The target is a helix-turn-helix transcriptional regulator, and the binder is a 94-residue minibinder.

Target sequence: MSVDDAVTDEESAGTRRQLVALDRTVAEQADQHAITLESLLAILRSQRLDDRAARMLAIDTATTALVGLRMATDRQRRSMLEPVVGAFARLRSDLRPLERFSELDVQFVEPPATGRALPGEVAHAARAIVRSAVLAVVDAGEARRVRIQWDCDGWNLLVGIRDDGNGELTPHDDSLRPIAERVSALNGVLTVSATPGWGSSLEIRLPLDPPVEPEPLAESVRLTTREREVLHLVASGARNQTIADELGISANTVKFHVSNLLRKTEATTRAELAALAAAR

Starting binder: SKKLFEFTISAKDILDVIKLLKDLFKGSKMEVYFKKGRALIEIKTKDGDLYAFPFTFEDPDEDFSPSDIDLSDLGFPPPIDDDEDYQYYQLDLN

Predicted structure:
């Protein structure tokens, strides 16, 4: 029965999207716990914090995480967008105990007030990443200041962390592994550089839109030969002018084919279209 | 423990170097750091490459201070970090 088949196809697509969203939520919760535990280990393993400071910071970290866990259990899950300024203010609050118990001067460069609001997952991850990076700077023991800068390019949160130490934090430093794993889990990019004698720099780009989990194209989706050629190039990351050049057609013709592909596949964005094509 | 080789330069010449690098790296991001007796120019290109040019000032003049350096004529906004012994400037090169 073709009607039953069509309803089943839509229900299957919707179910797969729901399962992907649920799986991402579970992974996010596990990541939050892992970050808390990694922070606790970094604090307790620090050779630069004395035992009293390490104990107090560890208790504060654990207590804050436990309160957060219990509050999330007791209220409706509202993964709300968070204004950049508010997320940044919470970061300053998160770092206040570390400033108090270390001799590190933490300098904050205010984000633009007009920046795009952050998904709560991104804001939480960014705060965890910055906290871990500052702890790594403290543990290295050579820096007197660290600069933290947040910016937004419309599609990404851009996080910059620069210390004034000796440049001992390098791309392969084990202390950066939890940060790299968190950035990767959000499909971001971590760039670590060091200028010996001038400090280390961590630059992090976190996408603000959740990744579109690939879904197989339904067998009933029929693409023309030209549409298949365009789809292949979209999947490889080519922009419209590049596609036009490779196929020997105008950029306006490419836009027409991309519009048809979006309609036929029920994708709403070019990125979603590329993800559908890559799932093959 | 590891130290990058630093070029020796006069305080007067550092502005000329900045100007030259601005012209060479259009479309990149330039960051300039001044410390007592030292400077660093870092350039991050659109392709993701990092170039670092560290300098030691050969003749710190008693009249020379980081606050005497005026990068506004070179298109820099005010310094993002402006302490007595530390200055940090950032400019997107168009």
């Amino acid at each position: 029965m073709s009607v039953d088949d069509a309803v089943t196809d839509e229900e299957s697509a919707g179910t797969r999207r729901q399962l992907v969203a649920l799986d991402r939520t579970v992974a996010e919760q596990a990541d939050q716990h892992a970050i808390t535990l990694e922070s606790l280990l970094a604090i307790l393993r620090s050779q630069r914090l004395d035992d009293r400071a390490a104990r107090m910071l560890a208790i504060d970290t654990a207590t804050t995480a436990l309160v957060g866990l219990r509050m999330a259990t007791d209220r409706q899950r509202r993964s709300m967008l968070e204004p950049v300024v508010g997320a940044f203010a919470r970061l300053r609050s998160d770092l206040r105990p570390l400033e108090r118990f270390s001799e590190l001067d933490v300098q904050f460069v205010e984000p633009p007030a007009t920046g795009r609001a952050l998904p709560g997952e991104v804001a939480h991850a960014a705060r965890a990443i910055v906290r871990s990076a500052v702890l790594a700077v403290v543990d290295a023991g050579e820096a007197r200041r660290v600069r933290i800068q947040w910016d937004c390019d419309g599609w990404n949160l851009l996080v910059g962390i620069r210390d004034d130490g000796n440049g001992e934090l390098t791309p392969h430093d084990d202390s950066l592994r939890p940060i790299a794993e968190r950035v990767s889990a959000l499909n971001g990019v971590l760039t670590v550089s060091a200028t010996p004698g001038w400090g280390s720099s961590l630059e992090i780009r976190l996408p603000l839109d959740p990744p579109v989990e690939p879904e197989p194209l339904a067998e009933s989706v029929r693409l023309t030969t030209r549409e298949r050629e365009v789809l292949h190039l979209v999947a490889s990351g080519a922009r419209n002018q590049t596609i036009a050049d490779e196929l020997g057609i105008s950029a306006n013709t490419v836009k027409f084919h991309v519009s048809n592909l979006l309609r036929k596949t029920e994708a709403t964005t070019r990125a979603e279209l590329a993800a559908l094509a890559a799932a093959r | 423990s590891k130290k990058l080789f630093e070029f020796t330069i006069s305080a007067k010449d550092i502005l000329d170097v900045i100007k030259l690098l601005k012209d060479l790296f259009k479309g990149s991001k330039m960051e300039v750091y001044f410390k007592k007796g030292r400077a660093l120019i870092e350039i991050k290109t659109k392709d993701g490459d990092l170039y670092a040019f560290p300098f030691t000032f050969e003749d710190p003049d008693e009249d020379f201070s980081p606050s005497d350096i005026d990068l506004s004529d070179l298109g820099f906004p005010p310094p993002i970090d402006d302490d007595e012994d530390y200055q940090y400037y950032q400019l997107d090169l168009n």

The site consists mostly of β-strands carrying Arg145, Arg147, Arg162, Glu203 and Trp198, with a loop at Pro196 and Gly197. Residues numbered up to 94 below are the binder's, and all higher numbers are the target's. Every structure and outcome comes from a prediction model and may not match real binding. Each candidate is made from, and compared with, the best design so far.

Binder Arg38 rests against target Trp198, Asp83 forms a salt bridge with Arg145, and Asp85 grazes that arginine. Are Arg38→Gln, Asp83→Asn and Asp85→Gln a good idea for binding?

Prediction: A bad idea; binding drops sharply. The model finds no reliable placement, so the cause is unclear, though shedding two acids near an arginine may contribute.

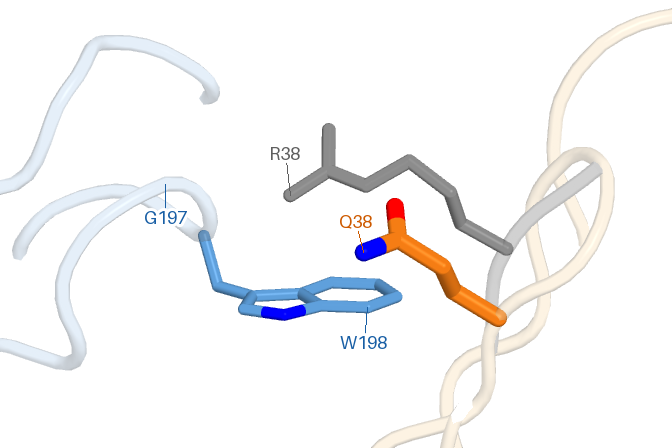
Arg38→Gln beside Gly197 and Trp198, with the old side chain gray, the new one orange and target residues blue. In every panel, a dashed line is a polar contact in that particular model; the text goes by what most predictions agree on, which may be fewer bonds.

Leu4 lies against Pro196, Lys35 against Trp198 and Tyr88 against Arg147. Would a candidate with Leu4→Ile, Lys35→Arg and Tyr88→Phe bind better or worse?

Prediction: Better, and all three mutations carry forward. Arg35 keeps the Trp198 contact and pairs with Asp164, despite nearby target arginines. Phe88 still meets Arg147, while Ile4 only brushes Pro196. Lys2 gains hydrogen bonds, though Glu6, Leu40 and Lys44 each lose a contact. The new salt bridge may help, but no mutation is isolated.

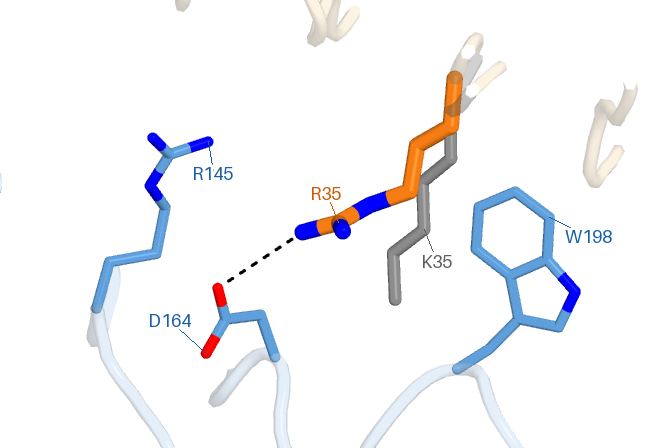
Lys35→Arg near Arg145, Asp164 and Trp198, with the old binder overlaid on the new pose.

Lys2 hydrogen-bonds to Ser193 and Thr195, Ile80 skims Val109, and Asp83 pairs with Arg145. Do Lys2→Leu, Ile80→Glu and Asp83→Asn raise binding?

Prediction: They lower it. Leu2 hardly reaches the target, Asn83 touches Arg145 without a charge to pair, and Arg35 loses Asp164. These losses probably outweigh a new backbone hydrogen bond between Glu80 and Gln107.

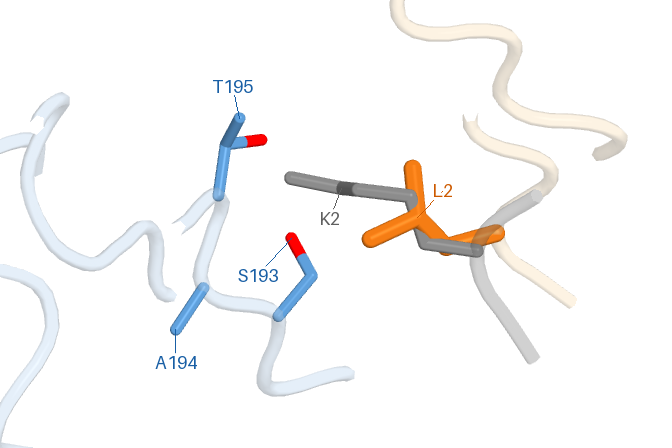
Lys2→Leu beside Ser193, Ala194 and Thr195.

Tyr33 hydrogen-bonds to Arg147 and Arg162 and nestles against Arg162 and Trp198. Leu40 also touches Trp198. With Tyr33→Phe and Leu40→Phe, would the binder lose grip?

Prediction: Yes, its grip loosens greatly, and its position becomes uncertain. Phenylalanine lacks tyrosine's hydrogen-bonding hydroxyl, and at position 40 it may fit Trp198 less well than leucine.

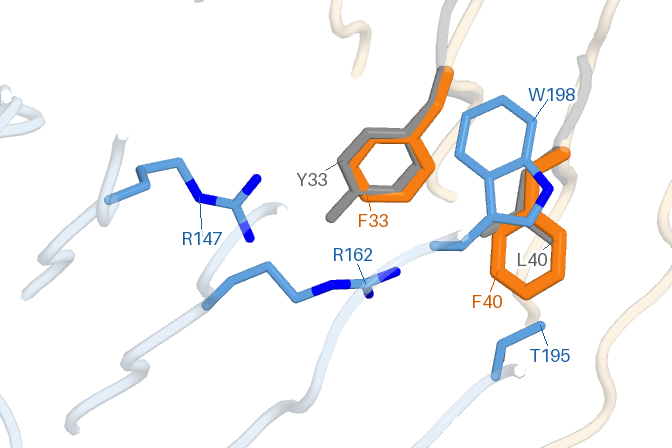
Tyr33→Phe and Leu40→Phe, overlaid on the earlier pose, near Arg147, Arg162 and Trp198.

Lys2 bonds to Ser193 and Thr195, and Leu40 leans on Trp198. Do Lys2→Phe and Leu40→Asn make a better or a worse binder?

Prediction: A much worse binder, with no dependable pose. Polar asparagine is plausibly a poor substitute for leucine against an aromatic ring, but the two mutations cannot be separated here.

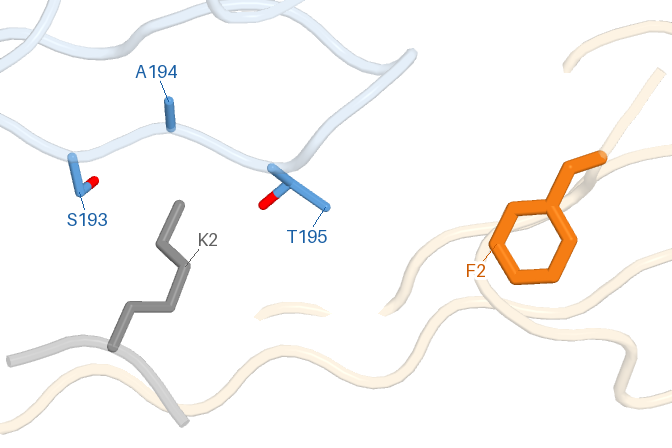
Lys2→Phe, overlaid on the earlier pose, beside Ser193, Ala194 and Thr195.

Glu42 forms a salt bridge with Arg162 and a hydrogen bond with Thr195, while Lys44 has no lasting contact. Do Glu42→Phe and Lys44→Arg improve binding?

Prediction: No, they make it far worse, and the model cannot settle on a complex. Depriving Arg162 of its acidic partner is the likelier cause.

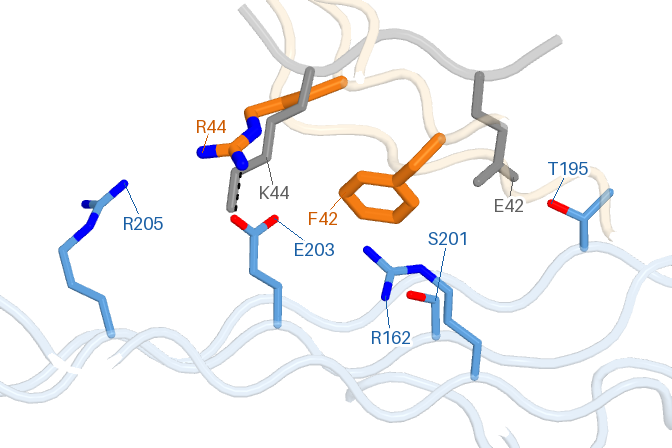
Glu42→Phe and Lys44→Arg near Arg162, Thr195 and Glu203.

Tyr33 touches Arg147, Arg162 and Trp198, Lys44 remains unengaged, and Tyr86 lies along Arg145. Are Tyr33→Glu, Lys44→His and Tyr86→Arg a good idea or a bad one?

Prediction: A bad one; binding falls steeply, leaving no trustworthy pose. Two aromatic contacts are given up, and Arg86 may repel Arg145.

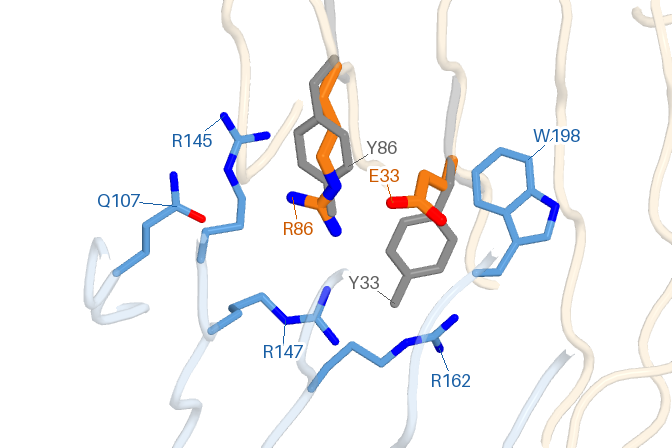
Tyr33→Glu and Tyr86→Arg, overlaid on the earlier pose, near Arg145, Arg147, Arg162 and Trp198.

Tyr33 and Leu40 both touch Trp198, and the tyrosine also bonds to two arginines. Would a candidate with Tyr33→Phe and Leu40→Tyr bind better or worse?

Prediction: Far worse, with no convincing placement. A hydroxyl at position 40 apparently cannot replace the one lost at 33, or the larger ring fits poorly.

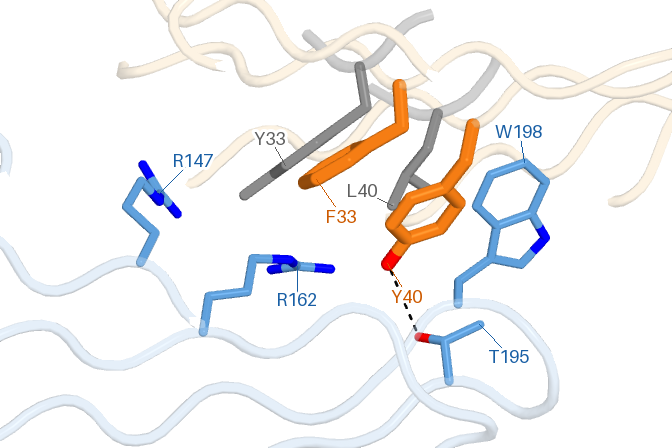
Tyr33→Phe and Leu40→Tyr near Arg147, Arg162 and Trp198.

Lys2 bonds to Ser193 and Thr195, Leu50 grazes Thr191 and Ser193, and Asp83 pairs with Arg145. Do Lys2→Phe, Leu50→Lys and Asp83→Ser raise binding?

Prediction: They do, and this becomes the best design so far. Phe2 lies against Ser193 and Ala194. Lys50, although near Arg162, bonds to Ser193 and pairs with Glu203, as Lys44 now does too. Ser83 scarcely touches Arg145, but Asp85 takes over that salt bridge. Matching Glu203's charge probably helps, and Phe2's presence suggests that Asn40 caused the earlier drop.

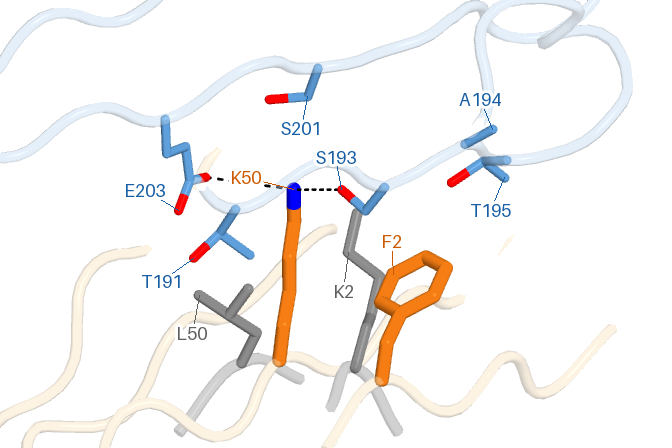
Lys2→Phe and Leu50→Lys near Ser193, Ala194 and Glu203.

Glu42 engages Arg162 and Thr195, and Asp81 hydrogen-bonds to Gln107. Would Glu42→Arg and Asp81→Glu cost the binder its grip?

Prediction: Yes, its grip weakens drastically and the pose is in doubt. Asp81→Glu preserves charge, so suspicion falls on Arg42, which would put a positive charge opposite Arg162.

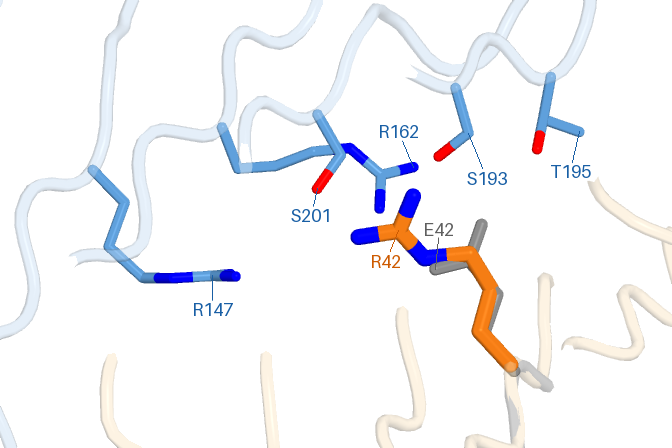
Glu42→Arg, overlaid on the earlier pose, near Arg147, Arg162 and Thr195.

Phe2 covers Ser193 and Ala194, Leu40 meets Trp198, and Tyr86 meets Arg145. Do Phe2→Ser, Leu40→Trp and Tyr86→Leu yield a better or a worse binder?

Prediction: A far worse one, which the model cannot place reliably. Two contacting rings disappear and Leu40 is replaced, and any of these could be responsible.

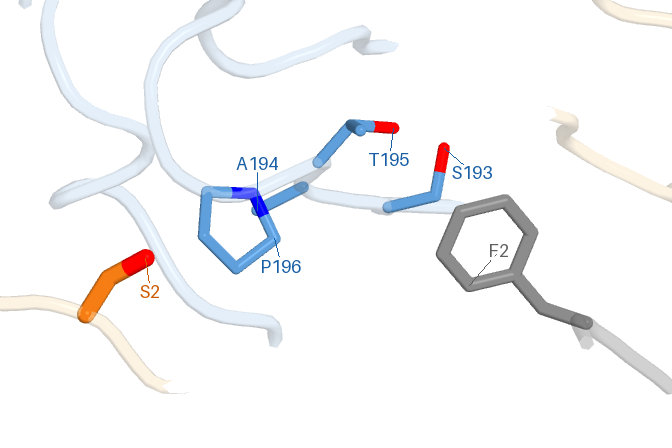
Phe2→Ser, overlaid on the earlier pose, beside Ser193, Ala194 and Thr195.

Tyr33 spans Arg147, Arg162 and Trp198, while Ser83 only brushes Arg145. Do Tyr33→Pro and Ser83→Asp improve binding?

Prediction: No, they worsen it. Pro33 keeps only the Trp198 contact. Asp83 pairs with Arg145, and Glu31 and Phe88 reach Arg162, but these gains seemingly cannot make up for the tyrosine's hydrogen bonds and ring.

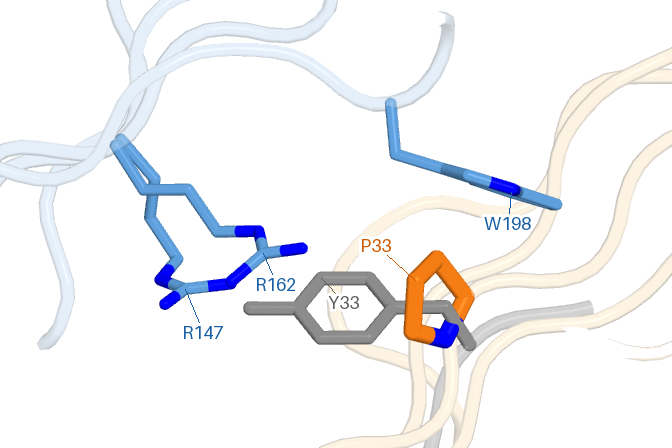
Tyr33→Pro near Arg147, Arg162 and Trp198.

Lys50 engages Ser193 and Glu203, close to Arg162, and Phe88 rests on Arg147. Are Lys50→Asp and Phe88→Met a good idea?

Prediction: A bad idea; binding drops. Met88 still touches Arg147, but Asp50 holds no steady contact and Lys44 fits less closely against Glu203. An acid here probably suffers from Glu203's matching negative charge.

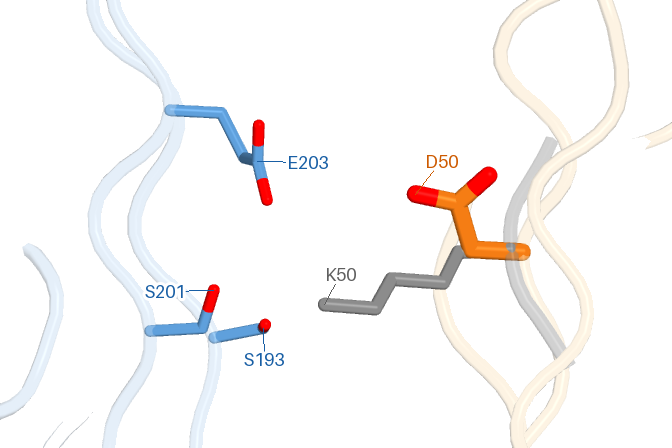
Lys50→Asp near Ser193, Ser201 and Glu203.

Glu42 pairs with Arg162, Lys44 pairs with Glu203, and Gln90 hydrogen-bonds to Gln149. Would a candidate with Glu42→Gln, Lys44→Phe and Gln90→Asn bind better or worse?

Prediction: Much worse, with no credible pose. Two salt bridges become impossible at once. Glutamine keeps glutamate's shape, which hints that charge matters at position 42.

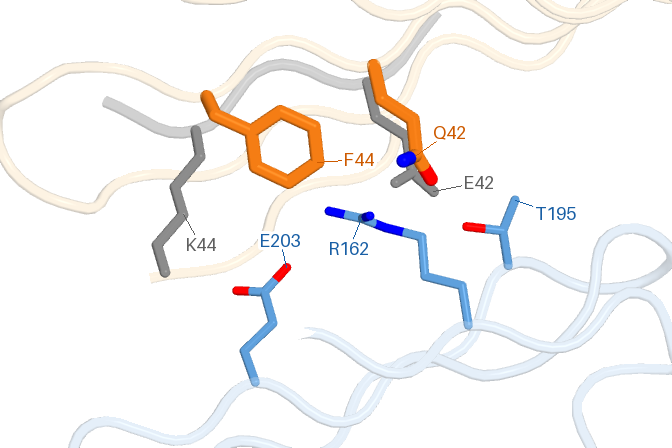
Glu42→Gln and Lys44→Phe near Arg162, Thr195 and Glu203.

Phe2 sits against Ser193 and Ala194, while Phe64, in a loop, makes no regular contact. Do Phe2→Lys and Phe64→Tyr raise binding?

Prediction: They lower it. Lys2 regains its hydrogen bonds to Ser193 and Thr195, but Lys50 loses its own to Ser193, and Lys44 sits less snugly on Glu203. Tyr64 stays unengaged, so phenylalanine at position 2 probably suits a design carrying Lys50.

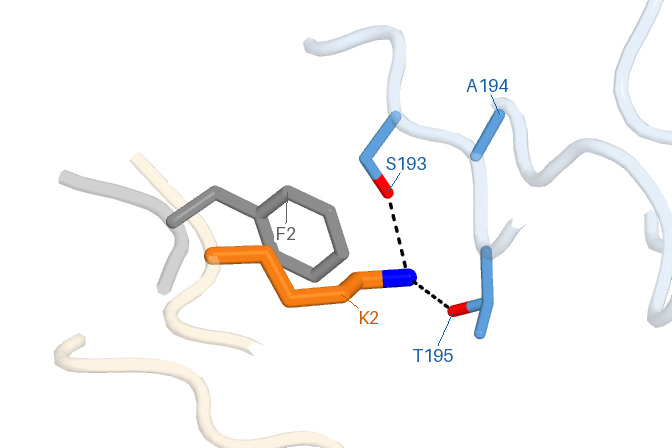
Phe2→Lys beside Ser193, Ala194 and Thr195.

Asp23, in a helix, has no steady target contact, while Arg38 touches Trp198 and bonds to the Gly197 backbone. With Asp23→Lys and Arg38→Gly, would the binder lose grip?

Prediction: No, its grip tightens, and both mutations are kept. Lys23 makes no lasting contact and Gly38 hardly touches Trp198. Arg35 takes over the Gly197 bond and moves away from Arg145, while Pro54 meets Thr195, which Glu42 releases. Removing a side chain may let its neighbours settle, but the contacts do not fully explain the gain.

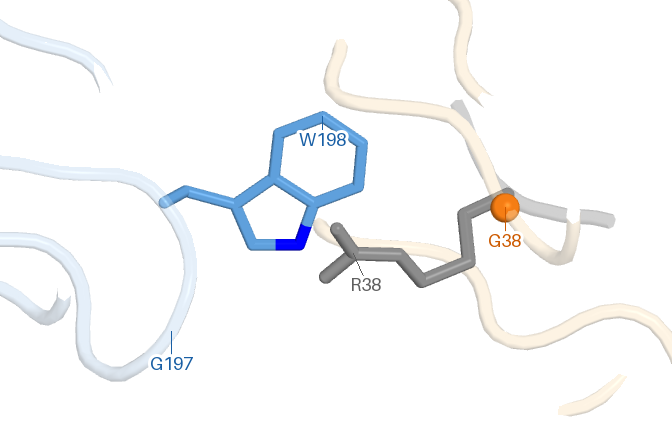
Arg38→Gly beside Gly197 and Trp198.

This last candidate is the best overall, with a confidently modelled interface and far better predicted binding than the start. It carries Lys2→Phe, Leu4→Ile, Asp23→Lys, Lys35→Arg, Arg38→Gly, Leu50→Lys, Asp83→Ser and Tyr88→Phe.

Final binder: SFKIFEFTISAKDILDVIKLLKKLFKGSKMEVYFRKGGALIEIKTKDGDKYAFPFTFEDPDEDFSPSDIDLSDLGFPPPIDDSEDYQFYQLDLN

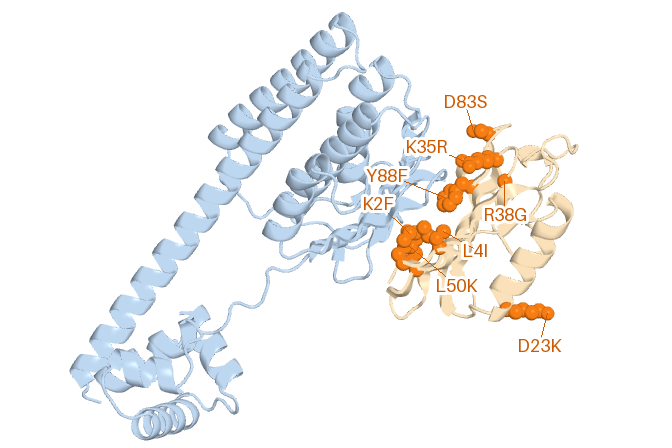
The final complex, with the target pale blue, the binder pale orange and side chains that differ from the start as orange spheres.

The predictions favor a binder that keeps Tyr33's ring and hydroxyl among Arg147, Arg162 and Trp198, Leu40's medium-sized hydrophobic side chain against Trp198, and Glu42's negative charge opposite Arg162. Every candidate altering one of these fares worse, although always alongside other mutations.

Around that core, they favor lysines at 44 and 50 for Glu203, Phe2 against Ser193 and Ala194, and Arg35 at Gly197 and Trp198, with position 38 free to be glycine. Aromatic rings at 86 and 88 lie against Arg145 and Arg147. Asp81 and Asp85 pair with Arg145, apparently making Asp83 dispensable, while Glu31 pairs with Arg147 and Gln90 bonds to Gln149. The choices to avoid, by these predictions, are aromatic or polar replacements for Leu40, loss of the tyrosine at 33, a neutral or positive residue at 42, and an acid at 50.